# Shaping a minibinder against a bacterial 5'(3')-deoxyribonucleotidase

A loop tryptophan marks the binding site on this bacterial 5'(3')-deoxyribonucleotidase. Our 77-residue minibinder meets it with a strand, a loop and a helix, and also covers several nearby phenylalanines. All structures and outcomes here come from computation rather than measurement.

Target sequence: MLRLTLDMDDVMANTHEKLVNIILNDFSTSLTEKELYSRALKDLLHPKQLTKLHKIINSPGFFANVEVKKDAIETVHTLSKYYEIFVATACMEFPNSFRDKFDWLHKHFSFIPWTNIVFCGYKNILYSDYLIDDHPRNLAGFKGEGILFTAPHNLSETGYRRVSDWSEVAELFLPIV

Starting binder: HSGPLTAAERRAARALAALEALAAPARRENPDEIIVRFDLDAGVIQVRGLDTPEAKRLFLELIDNVSEILQERRRAQ

A model of the two together, with the target as the first chain:
Amino acid sequence: MLRLTLDMDDVMANTHEKLVNIILNDFSTSLTEKELYSRALKDLLHPKQLTKLHKIINSPGFFANVEVKKDAIETVHTLSKYYEIFVATACMEFPNSFRDKFDWLHKHFSFIPWTNIVFCGYKNILYSDYLIDDHPRNLAGFKGEGILFTAPHNLSETGYRRVSDWSEVAELFLPIV
Amino acid sequence: HSGPLTAAERRAARALAALEALAAPARRENPDEIIVRFDLDAGVIQVRGLDTPEAKRLFLELIDNVSEILQERRRAQ
Repeated sequence: MLRLTLDMDDVMANTHEKLVNIILNDFSTSLTEKELYSRALKDLLHPKQLTKLHKIINSPGFFANVEVKKDAIETVHTLSKYYEIFVATACMEFPNSFRDKFDWLHKHFSFIPWTNIVFCGYKNILYSDYLIDDHPRNLAGFKGEGILFTAPHNLSETGYRRVSDWSEVAELFLPIV
Repeated sequence: HSGPLTAAERRAARALAALEALAAPARRENPDEIIVRFDLDAGVIQVRGLDTPEAKRLFLELIDNVSEILQERRRAQ
């Protein structure tokens, strides 16, 4: 059975959406929702705002109520019948996120064994046939086939096979019925 | 790093040693299927092929103490 590794943030979880809501509701900004989805937040926010956002992300409980991406649970469950599913999440920058991410995955994706969750900094240490990730830097060093999940920070990226939602993932990896 | 281990580092080391001890019998039978990887400098925490309640408890203890270790390191900078 081939191995398919998934990133958590902005692949399985609507992390960007939670950040946008915090910025619109709690930051003094003239940025619109449309602008916050147009490019990377690091290119839209002032350095002081980025520091504030990083502290919020590292707050205990931040990841506990992040929404699941549309169709992700059902599609990943179906994929698990054909592929060995792993989750690899980069969380070394946010030390308070480890337990929240573990619990979030157990809550929403209980069919993924906890032994298939990898906390890592660099994804080039992964052995997997496929990696679906929203960050081009994680795909660049990957030895299998990297697939780019569309996100605001990667809209101009070329050079990878791209999927924009879980229905496109299903079309790519599941048999045609 | 020089200096004595912190309390969190000692707890993480004990949890890791206990995970390795649980893995040892199964690893002898299936050496390529049992993985315990822990290296904060390389940035990896993984336990594979050891799906028992005790291994899960030790893994959770390990990651809780790693959270504390990484925060302590940031405060020391």

The binder's second strand forms backbone hydrogen bonds with target F119 and G121, while its second helix runs from target W114 across F102 and F98 to P95. Each mutant is made from, and compared with, the current lead, initially the starting binder.

## 1. S67V

Binder S67, in the second helix, hydrogen-bonds to the backbone of target P95. Consider S67V, which is predicted to worsen binding greatly. Valine rests against target P95, N96 and F98, but binder Q71 and R74 lose their packing against P95. Replacing the hydroxyl with a branched group probably both costs a bond and unsettles the helix.

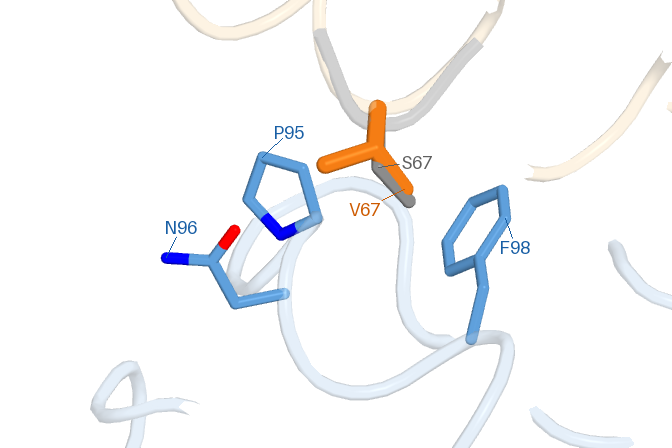
S67V beside target P95, N96 and F98, with the old side chain gray, the new one orange and target residues blue. Each close-up shows one of several predicted models, with close polar atoms joined by dashes; the description keeps to bonds found in a majority of the models.

## 2. I63V

Binder I63, in the same helix, sits against target F98, R99 and F119. With I63V, predicted binding goes down. Valine keeps both phenylalanines but no longer reaches R99. Although binder I45 gains contact with target F119, the shorter side chain likely leaves this space underfilled.

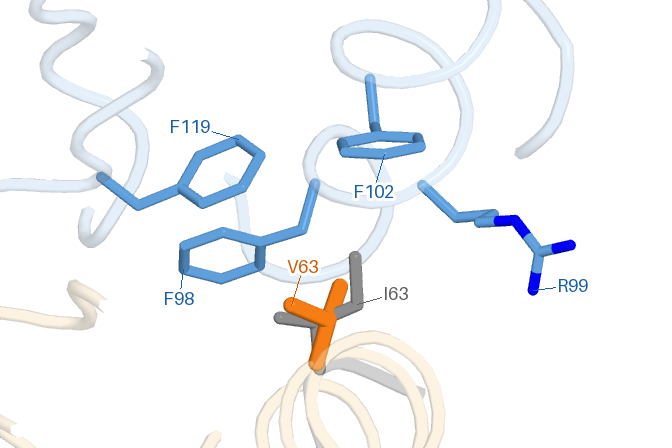
I63V among target F98, R99, F102 and F119.

## 3. K56L

Binder K56, early in the second helix, lies against target F102 and W114. K56L is evaluated for its effect on binding, and the computed call is strongly unfavorable. The mutant cannot be placed reliably on the target, so there are no trustworthy contacts to explain the loss.

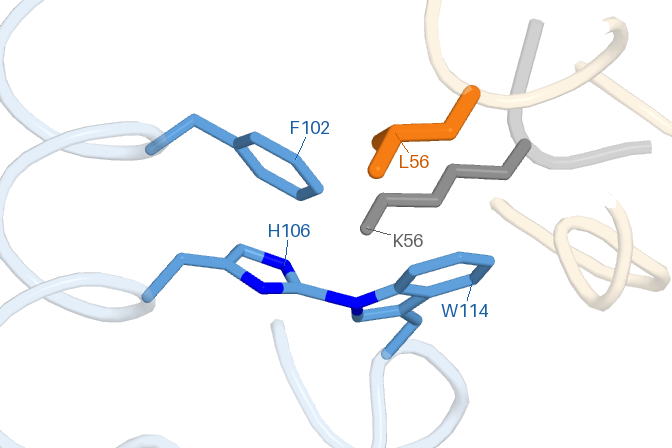
K56L with target F102, H106 and W114.

## 4. L50I

Binder L50, in the loop after the second strand, only grazes target W114 and T115. Consider L50I, which is predicted to improve binding. Isoleucine makes equally little contact, but elsewhere binder L40 meets target M92, binder I45 packs against target F119, and binder R48 hydrogen-bonds to target N116. Branching nearer the backbone may reshape the loop and seat the strand better. This mutant becomes the current lead.

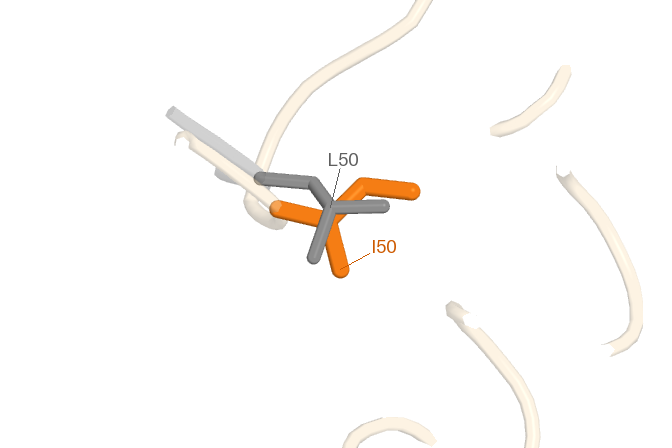
L50I, with no target residue near enough to be drawn.

## 5. I63W

In the current lead, the helix residue I63 contacts target F98, R99, F102 and F119. What happens to predicted binding with I63W is that it falls sharply. Tryptophan reaches target M92 but gives up R99 and F102. Binder I45 also loses target M92 and F98, and binder R48 its bond to target N116. The large ring probably crowds the neighboring strand, suggesting a space sized for isoleucine.

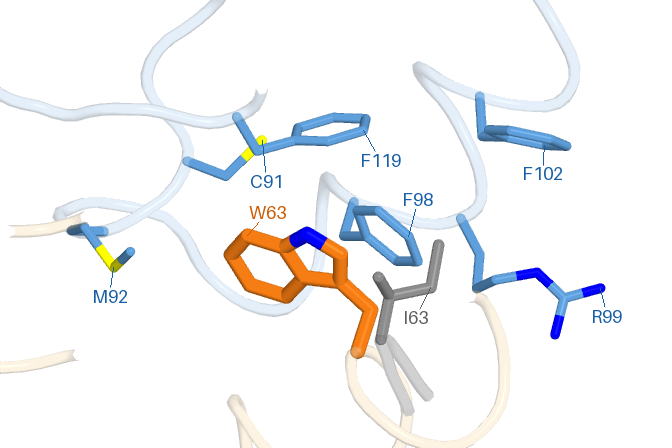
I63W among target M92, F98, R99, F102 and F119.

## 6. D51G

The binder's loop residue D51 hydrogen-bonds to target W114 and leans on T115. For D51G, the computed call on binding is neutral. Glycine hardly reaches either partner, so those contacts seem to add little, perhaps because water competes for the hydrogen bond. The current lead keeps aspartate.

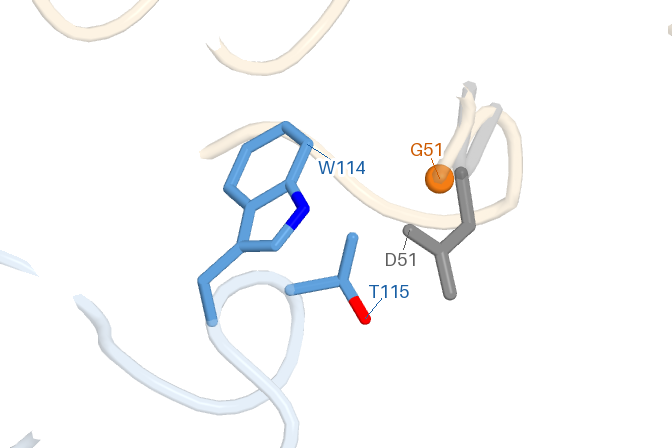
D51G beside target W114 and T115.

## 7. A42I

Binder A42, in the loop before the second strand, just brushes target Y122. Consider A42I, which is expected to leave binding alone. Isoleucine likewise only skims the tyrosine. Extra hydrophobic bulk presumably earns nothing without a surface to bury it against, and the mutation is not kept.

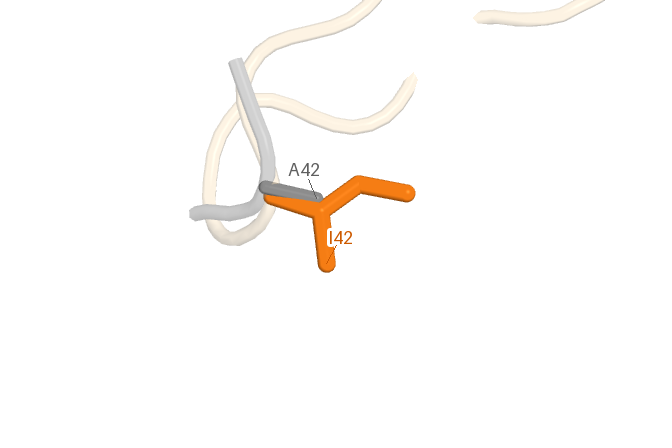
A42I, with no target residue within drawing distance.

## 8. Q46V

Binder Q46, in the second strand, rests on target V118. With Q46V, modelled binding goes down. Valine still touches V118, while binder L40 loses contact with target M92. Valine generally suits strands, so the cost may come from a subtle shift in seating, though the local contacts do not explain it.

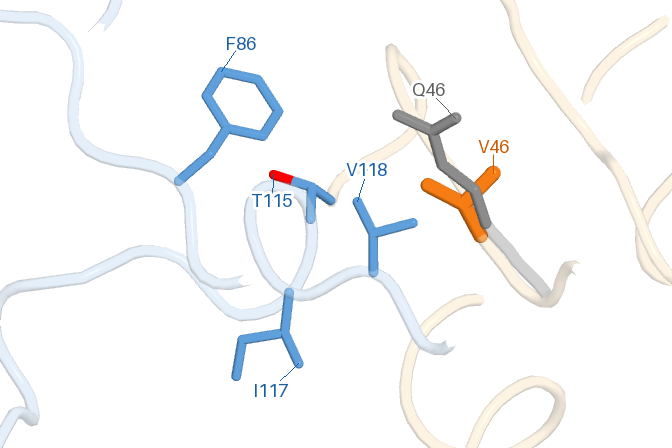
Q46V near target F86, T115, I117 and V118.

## 9. R48I

Further along that strand, binder R48 forms a salt bridge with target E84, hydrogen-bonds to N116 and lies against F86, but also approaches the target's positively charged R3. For R48I, the predicted effect on binding is unfavorable. Isoleucine retains only the F86 contact. Relieving the repulsion apparently cannot make up for having no polar partner in this charged patch.

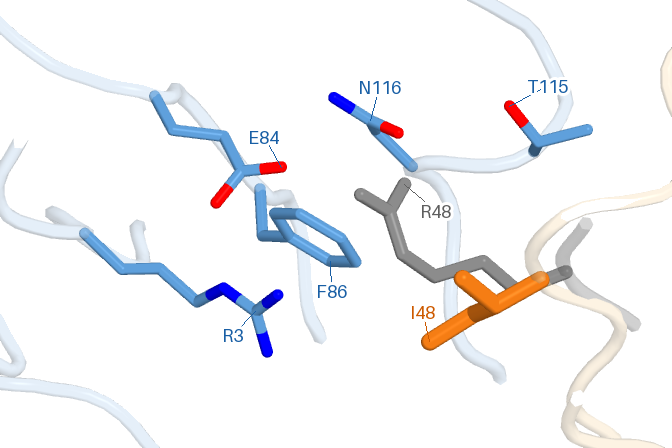
R48I with target R3, E84, F86 and N116.

## 10. R37W

Binder R37, in the first strand, makes only glancing contact with target I125. Consider R37W, which leaves predicted binding about the same. Tryptophan does settle against I125, but this peripheral contact may bury too little surface to matter. The current lead keeps arginine.

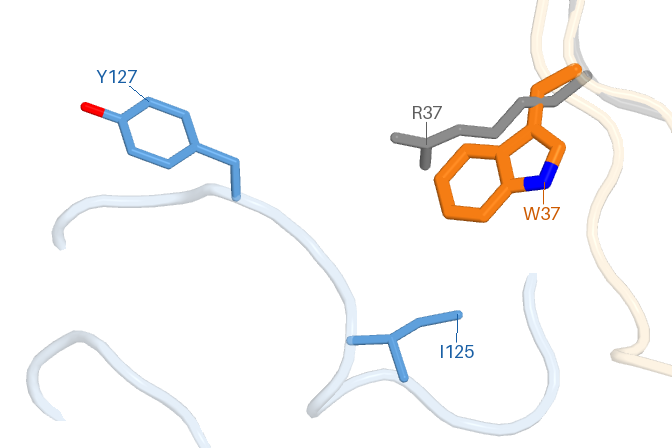
R37W beside target I125 and Y127.

## 11. D64K

Binder D64, in the second helix, forms a salt bridge with target R99. What happens to computed binding with D64K is that it drops steeply. Lysine finds no lasting partner. Binder R37 gains a hydrogen bond to the backbone of target I125, but binder L40, I45 and R48 lose their respective contacts with target M92, F98 and N116. The likely cause is a positive charge facing R99 where a complementary one used to be.

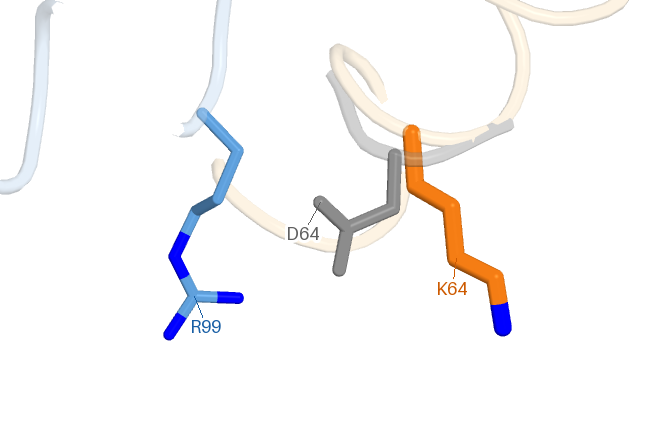
D64K with target R99.

## 12. V66A

Binder V66, also in the second helix, touches target F98. V66A is evaluated for its effect on binding, and the computed call is favorable. Alanine still contacts F98, while binder I45 loses its packing against target M92 and F119. A smaller side chain may let the helix sit more comfortably, although the contacts alone do not account for the gain. V66A joins L50I in the current lead.

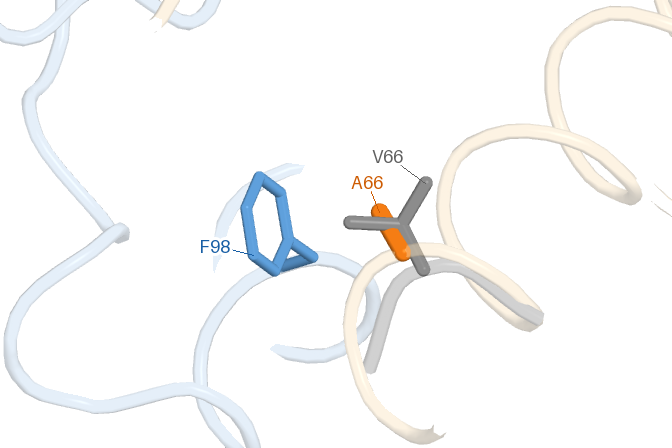
V66A beside target F98.

## 13. R74N

Near the end of that helix, binder R74 lies against target E93 and P95 and hydrogen-bonds to the E93 backbone. Consider R74N, which is predicted to make little difference to binding. Asparagine retains only a faint contact with P95, suggesting that this end of the helix contributes little. The mutation is not carried forward.

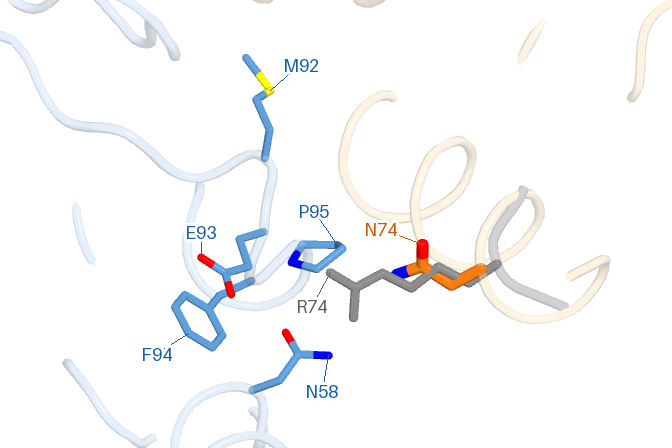
R74N near target M92, E93, F94 and P95.

## 14. R48E

The binder's strand residue R48 engages target E84, F86 and N116, close to the like charge of target R3. With R48E, predicted binding stays put. Glutamate keeps the F86 contact and forms a salt bridge with R3, but now faces a like charge in E84. Elsewhere, binder I45 regains target M92 and F119, binder L70 loses M92, and binder Q71 switches its hydrogen bond from target N96 to N58. The patch seems to accept either charge because it offers a partner for each, whereas isoleucine can use neither. Arginine stays.

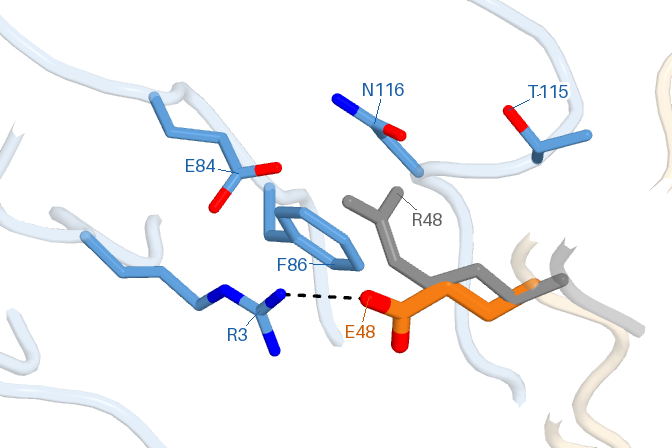
R48E with target R3, E84, F86 and N116.

## 15. K56E

The binder's helix residue K56 contacts target F102 and W114. For K56E, the computed call on binding is neutral. Glutamate keeps W114 and loses F102, so neither the positive charge nor that F102 contact appears essential. Given the leucine result, the position may prefer a flexible side chain with a polar tip. Lysine is retained.

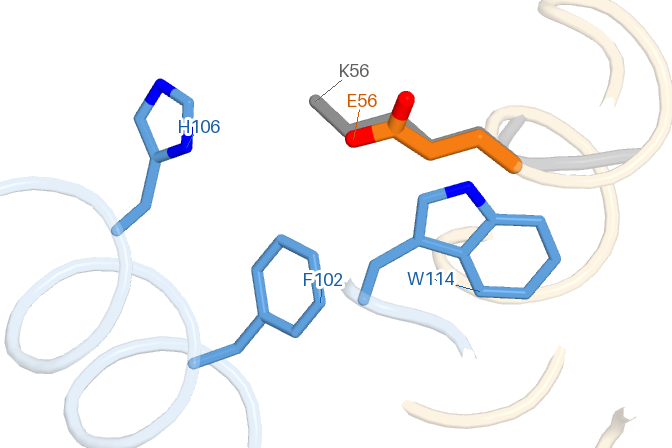
K56E with target F102, H106 and W114.

## What this target wants

The best design carries L50I and V66A. Its modelled interface is confident, and it is predicted to bind far better than the starting binder.

Final binder: HSGPLTAAERRAARALAALEALAAPARRENPDEIIVRFDLDAGVIQVRGIDTPEAKRLFLELIDNASEILQERRRAQ

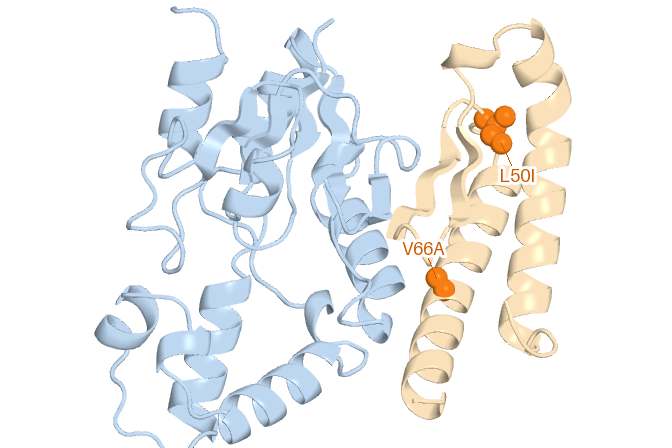
The final complex, with the target pale blue, the binder pale orange and side chains that differ from the start as orange spheres.

The predictions favor a strand paired with the backbone of target F119 and G121, alongside a helix covering target F98, F102 and W114. On that helix, they favor isoleucine at binder position 63, a negative charge at 64 opposite target R99, a small residue at 66, and serine at 67 to bond with the target P95 backbone. Binder F59 contacts three target rings, but its importance is untested.

Elsewhere on the binder, they prefer isoleucine at 50, glutamine over valine at 46, and a charge of either sign at 48 and 56. Positions 37, 42, 51 and 74 tolerate the mutations tried without benefiting. The predictions argue against shrinking or greatly enlarging residue 63, reversing the charge at 64, and placing branched hydrophobic side chains at 48, 56 or 67.